The target is a KTSC domain-containing protein, and the sequence used here may be just one domain of it: MNIKIYKLSGSMIAVQYDNEDRYVLLQDAWLDDPNVFTVLRELRSVYTYSSKDGFDSSTMDLVKEENV

The starting binder is a nanobody, numbered sequentially along its chain: QVQLVESGGGVVQAGGSLRLSCAASGSTDNIVMMAWYRQAPGNVRRLVAAIFVLSGRKNYEDSVRGRFTISRDNAENTVSLQMNSLKPEDTAIYYCNVLFYDPELEMYIDSWGQGTQVTVSS

Modelled complex:
């Protein structure tokens, strides 16, 4: 599973799973949590609320990534 | 929004035990994770233990694994941390945290308790 974290304006991050064209939003404080990917793996399997409404990963600031 | 009230902190001798409790109220239907963090003086707040609501999976910081147990009471929306074999290095302010989905904001949001002091004397 690939997880990418993008930094957005407004103190938010966008999370992308497996390069799918949908994103989960969280607060950017998660960037400082060393357990962030453990939490994000659980969010994938339990609740995934994503938006397709104009997120473009080619223009967004990729700040963290995990490959499994 | 979710409101959190912690209790159970105090002063204890090394080797002793404490049990922390955190009661969640308000919009609790969308809670996906309940957790305990701690902050020692001069350090950042760090995850100690988490419980994931739907899977029931638990996650622990390595330094507390085998000594601390997180548990959740579904009926009361309460998360607890049983802390055994306490050491002076466990001295910190312990914070309850929940992660929930806010459907109006369409994002996952944390709520934090005000913290409860745990002091372990040698």
């Amino acid at each position: 599973m690939n997880i990418k974290i993008y930094k957005l304006s407004g103190s938010m991050i966008a999370v992308q799973y497996d390069n799918e064209d949908r994103y989960v939003l969280l607060q950017d404080a998660w960037l400082d949590d060393p357990n962030v990917f453990t939490v994000l793996r659980e969010l994938r399997s339990v609740y995934t609320y994503s938006s397709k409404d104009g997120f473009d990963s080619s223009t967004m600031d990729l700040v963290k990534e995990e490959n499994v | 929004q979710v409101q959190l009230v912690e209790s159970g902190g105090g002063v204890v001798q090394a080797g002793g035990s404490l049990r922390l409790s955190c009661a969640a109220s308000g919009s609790t239907d969308n809670i996906v994770m309940m957790a305990w963090y701690r902050q020692a003086p001069g350090n950042v707040r760090r995850l100690v233990a988490a419980i994931f609501v739907l899977s029931g999976r638990k996650n622990y910081e390595d330094s507390v694994r085998g000594r601390f147990t997180i548990s959740r009471d579904n009926a009361e929306n309460t998360v607890s941390l049983q802390m055994n074999s306490l050491k002076p290095e466990d001295t910190a302010i312990y914070y309850c945290n929940v992660l929930f989905y806010d459907p109006e904001l369409e994002m996952y949001i944390d709520s934090w308790g005000q913290g409860t002091q745990v002091t372990v004397s040698s």

All structures and binding effects here are computed estimates that would need confirming by experiment.

How does the nanobody's Y108D variant fare against the target compared with the reference, meaning the best design so far? It is predicted to fare far worse. Y108, in the CDR3 loop, rests against the target's V24, L26 and L43, and its backbone hydrogen bonds to that of the target's L25. With aspartate, the complex can no longer be modelled reliably. A short, charged side chain is probably a poor partner for this greasy patch.

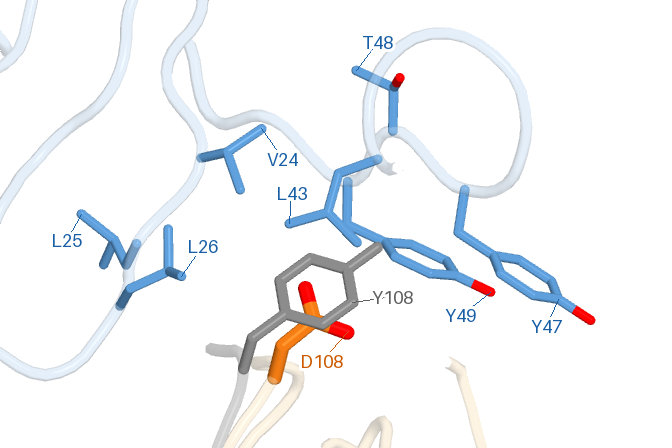
Y108D laid onto the earlier design's pose near V24, L25, L26 and L43, with the old side chain in gray, the new one in orange and the target's residues in blue. These views use one predicted model apiece and draw its polar contacts as dashes; only those that persist from model to model count as bonds in the text.

What consequence does Y108S have for binding? Predicted binding becomes much weaker. Serine carries no charge, yet it too leaves the nanobody without a dependable placement. This suggests that losing the ring's broad contact with the target's V24, L26 and L43 is damaging in itself.

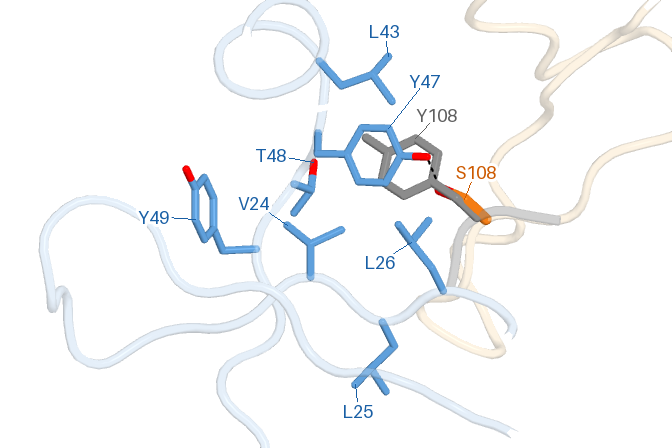
Y108S with the target's V24, L25, L26 and L43.

Is binding enhanced by D110E? No, it is predicted to be diminished. D110 in CDR3 lies against the target's W30 and hydrogen bonds to it, while its backbone bonds to the target's Q27. Glutamate still touches W30 but loses the hydrogen bonds. The charge is unchanged, so the extra carbon of length seems to be what spoils the geometry.

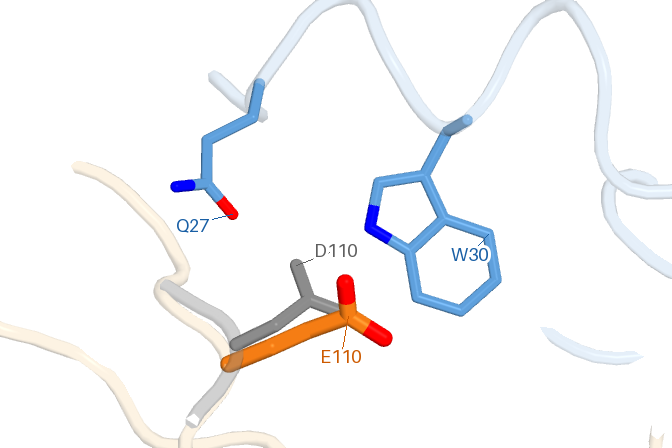
D110E beside the target's Q27 and W30.

What's the binding outcome of Y101W? No meaningful shift is predicted. Y101 in CDR3 only grazes the target's Y49. Tryptophan settles against the target's T48, and the binder's E106 gains a hydrogen bond to the backbone of the target's S51. A larger ring appears to be tolerated without offering an advantage, so the reference keeps its tyrosine.

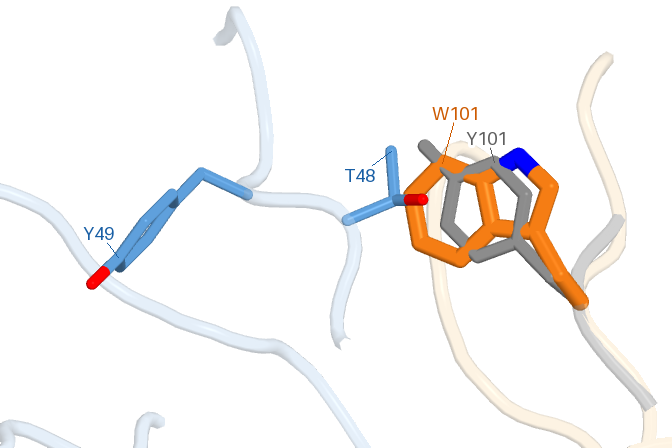
Y101W near the target's T48 and Y49.

Is binding lower or higher after Y108N? Far lower, according to the prediction. Where tyrosine covers the target's V24, L26 and L43, asparagine yields no trustworthy model of the complex. Like aspartate and serine, it is small and polar, and it probably cannot replace a large nonpolar surface.

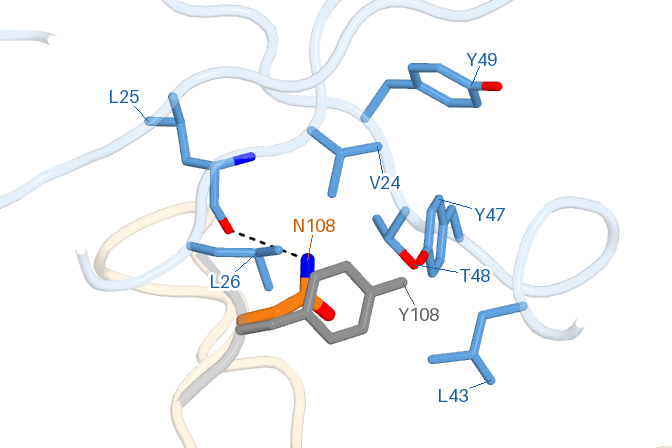
Y108N with the target's V24, L25, L26 and L43.

How does the L99Y variant compare with the reference? It fares far worse in the model. L99 in CDR3 leans on the target's W30, and with tyrosine in its place the binding arrangement becomes uncertain. Aromatic rings often pair well with tryptophan, but this one may be too bulky or rigid for the space that leucine fills.

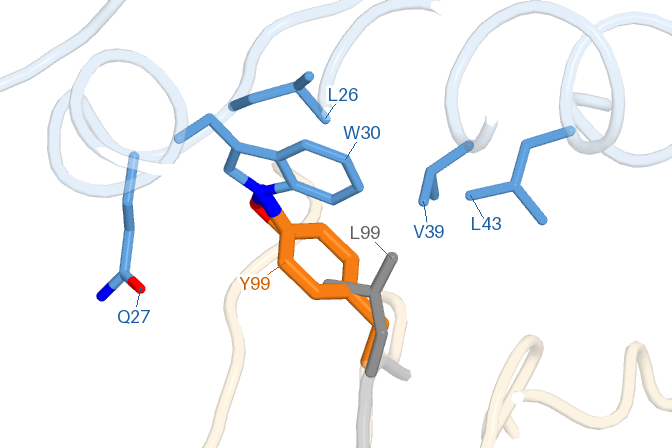
L99Y among the target's L26, Q27, W30, V39 and L43.

What does L99Q do to binding? Binding is expected to become much weaker. Glutamine is closer to leucine in size, but it brings a polar amide to the spot beside the target's W30, and again no reliable complex emerges. Taken with the tyrosine result, this suggests that the position needs both a compact shape and a nonpolar surface.

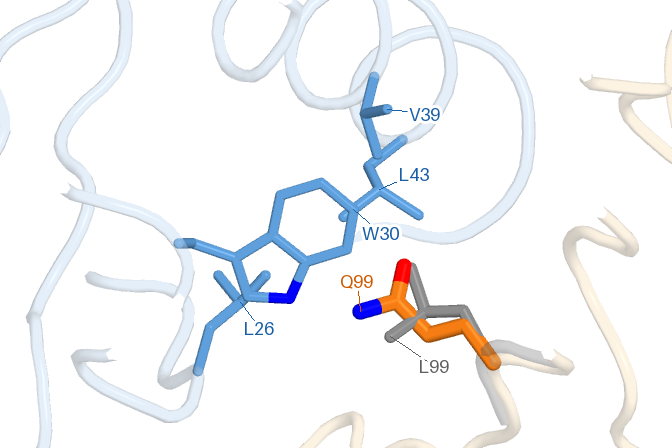
L99Q laid onto the earlier design's pose, with the target's L26, W30, V39 and L43.

Does Y101K enhance binding? No, the prediction is that it diminishes it. Lysine exchanges tyrosine's light touch on the target's Y49 for a hydrogen bond to the target's T48. A new hydrogen bond need not be a net gain, since a charged group gives up favorable contact with water to make it. Tryptophan's neutral result hints that an uncharged ring suits this spot better.

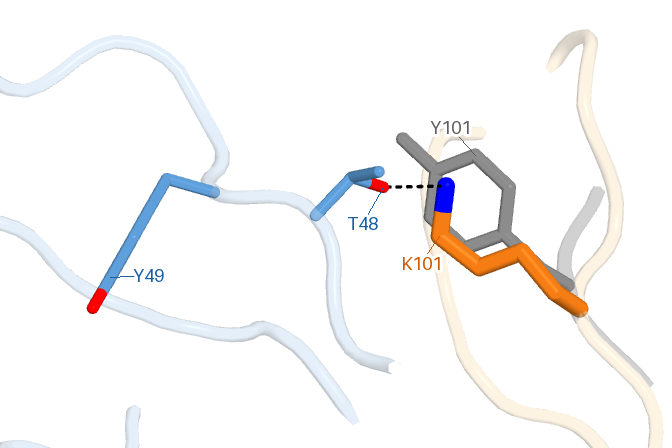
Y101K near the target's T48 and Y49.

What's the outcome of Y108F for binding? A predicted improvement. Phenylalanine keeps the contacts with the target's V24, L26 and L43 and the backbone hydrogen bond to L25, and it also reaches the target's Y47. The mutation removes only a hydroxyl group, so the site seems to prefer a wholly nonpolar ring, in line with the poor showing of the small polar residues. Y108F is carried forward as the new reference.

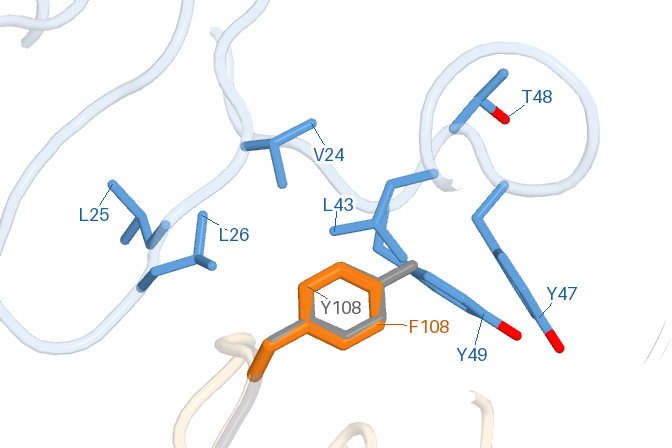
Y108F with the target's V24, L25, L26, L43 and Y47.

Is binding lower or higher with S55Y added? It is computed to be lower. S55 in CDR2 hydrogen bonds to the target's E42, whereas tyrosine gives up that bond and lies against the target's S45. The binder's L54 also loses touch with the target's V46, and F108 trades the target's L43 for V46. The larger side chain may be nudging the nanobody along this helix.

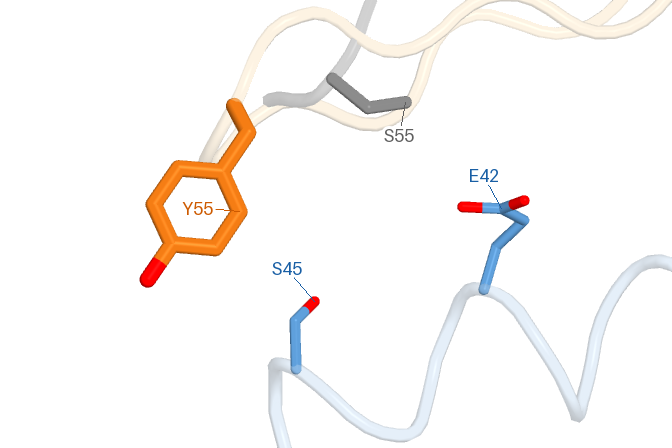
S55Y beside the target's E42 and S45.

How does the F52N variant fare next to the reference? It is modelled as faring worse. The binder's F52, in CDR2, covers V39 and E42 on the target's helix. Asparagine instead hydrogen bonds to the target's S45 and the backbone of E42. Elsewhere, the binder's M33 and N59 pick up contacts with E42 and F108 reaches the target's V46, while the binder's V32 leaves the target's L43. These additions apparently do not make up for the ring's contact with V39.

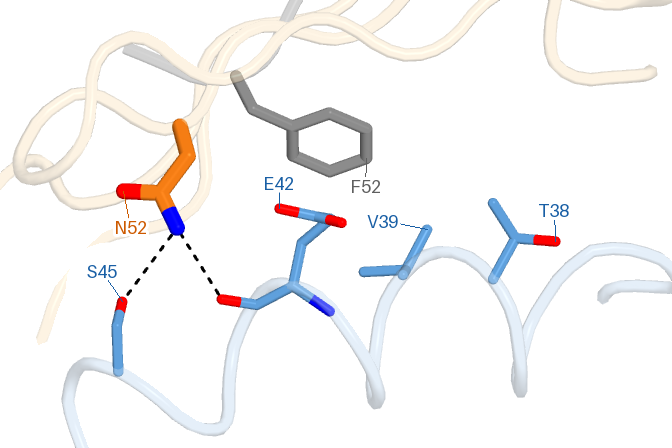
F52N with the target's T38, V39, E42 and S45.

What consequence does F108P have for binding? Predicted binding becomes far weaker, and the complex has no dependable structure. Proline lacks the aromatic ring that meets the target's V24, L26, L43 and Y47. It also has no backbone NH and restricts the chain's shape, which could disrupt the pairing with the target's L25. This step cannot separate those effects.

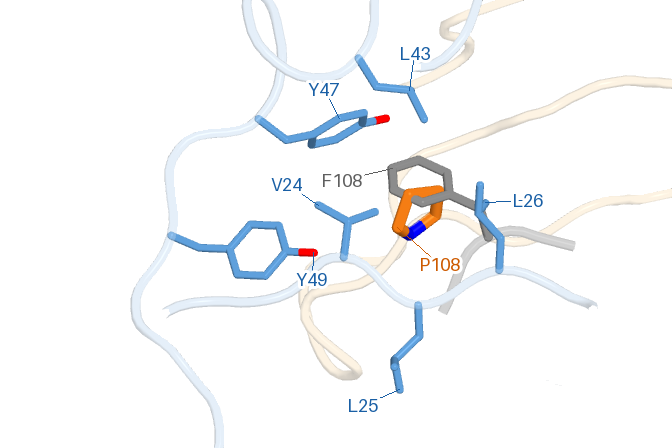
F108P with the target's V24, L25, L26, L43 and Y47.

Is binding enhanced by S55H? No, it is expected to be diminished. Histidine still hydrogen bonds to the target's E42, but to its backbone. The binder's R57 stops resting against E42, and F108 again moves from the target's L43 to V46. As with tyrosine, a ring seems to unsettle an arrangement that the small serine fits neatly.

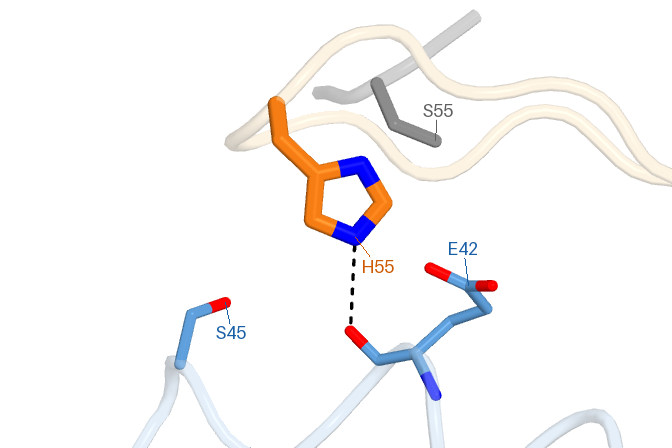
S55H beside the target's E42 and S45.

What's the binding outcome of F52I? A large predicted reduction. Isoleucine touches the target's E42 and L43 but lets go of V39. The binder's V32 and F108 both lose L43, although F108 gains the target's V46. Being hydrophobic is apparently not enough here. Both replacements for F52 give up V39 and pull V32 off L43, which suggests that the flat ring's shape matters.

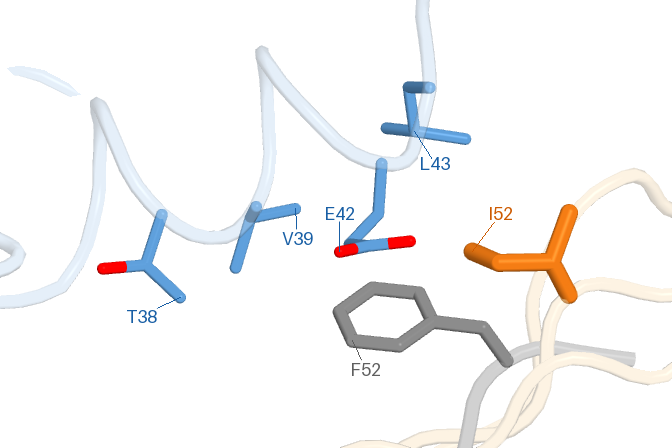
F52I with the target's T38, V39, E42 and L43.

Is binding lower or higher after N59Y? Neither, as it is predicted to be essentially the same. At this CDR2 position, asparagine and tyrosine both touch the target's T38. The binder's framework gains a contact from R46 to the target's P34 and a backbone hydrogen bond from L47 to the target's N35. Meanwhile, the binder's L54 loses the target's V46, and F108 gains V46 but loses L26 and L43. The gains and losses may simply cancel, and N59 stays.

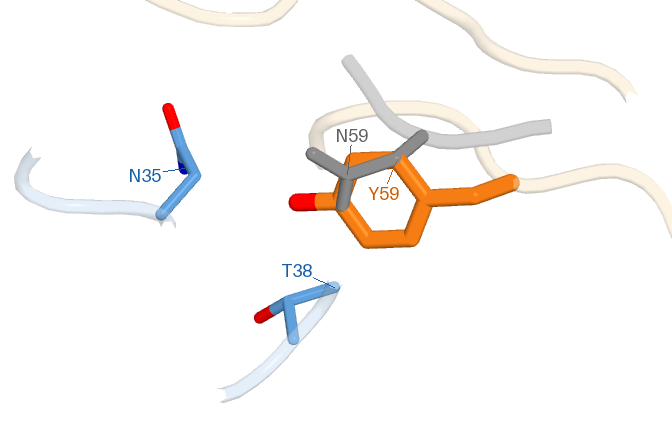
N59Y near the target's N35 and T38.

How does the Y101E variant fare compared with the reference? Far worse, by prediction. In this reference Y101 has no consistent contact with the target, and glutamate only brushes the target's Y49, so the contacts do not explain such a large drop. Lysine was also unfavorable while tryptophan was tolerated, so the position may dislike charge, or a ring may help CDR3 hold its shape.

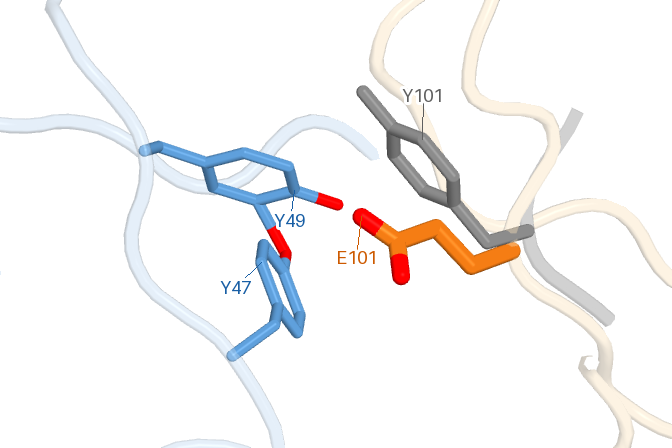
Y101E near the target's Y47 and Y49.

What does M33R do to binding? Binding is predicted to become much stronger. M33 in CDR1 touches the target's W30 and V39, and arginine keeps only the contact with V39, so the contacts do not account for the gain. A positive charge might suit a surface bearing the target's acidic D33 and E42, but no salt bridge from R33 appears in the model, and that idea remains a guess. M33R is kept alongside Y108F.

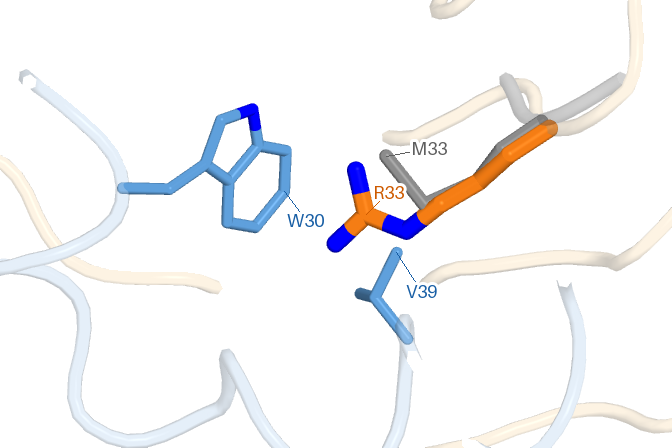
M33R beside the target's W30 and V39.

The best design overall is M33R+Y108F, which has a confidently modelled interface and is predicted to bind far better than the starting nanobody: QVQLVESGGGVVQAGGSLRLSCAASGSTDNIVRMAWYRQAPGNVRRLVAAIFVLSGRKNYEDSVRGRFTISRDNAENTVSLQMNSLKPEDTAIYYCNVLFYDPELEMFIDSWGQGTQVTVSS

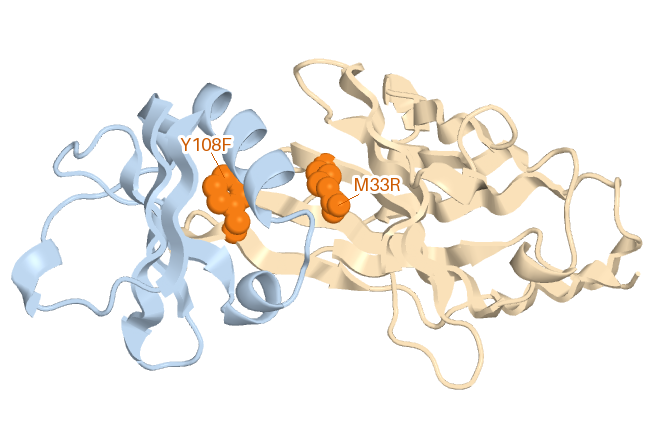
The whole final complex, with the target in pale blue, the binder in pale orange and the side chains changed by M33R+Y108F as orange spheres.

The predictions favor a binder whose CDR3 pairs with the target's strand at L25 and covers the nonpolar surface beside it. Binder position 108 is central, and phenylalanine does best there, touching the target's V24, L26, L43, V46 and S50 in the final model. Small polar residues and proline are the ones to avoid. Around the target's W30, the predictions favor leucine at binder position 99 over tyrosine or glutamine, and aspartate at 110 over the longer glutamate.

Along the target's helix, the favored binder residues are phenylalanine at 52 to cover V39 and E42, a small serine at 55 to hydrogen bond with E42, and arginine at 33 next to V39. At binder position 101, which meets the target's Y49 and S50 in the final model, an aromatic ring does better than either charge. Position 59 accepts asparagine or tyrosine about equally.

Other modelled contacts come from positions that were never varied, so their preferences are untested. The binder's R57 and E106 form salt bridges with the target's E42 and K52 respectively, its M107 and I109 lie along the target's strand, and its Y37 hydrogen bonds to the target's D33. Overall, the predictions favor well-fitted nonpolar side chains and the existing hydrogen bonds at binder positions 55 and 110, and they disfavor giving up an aromatic ring just to gain a new polar contact.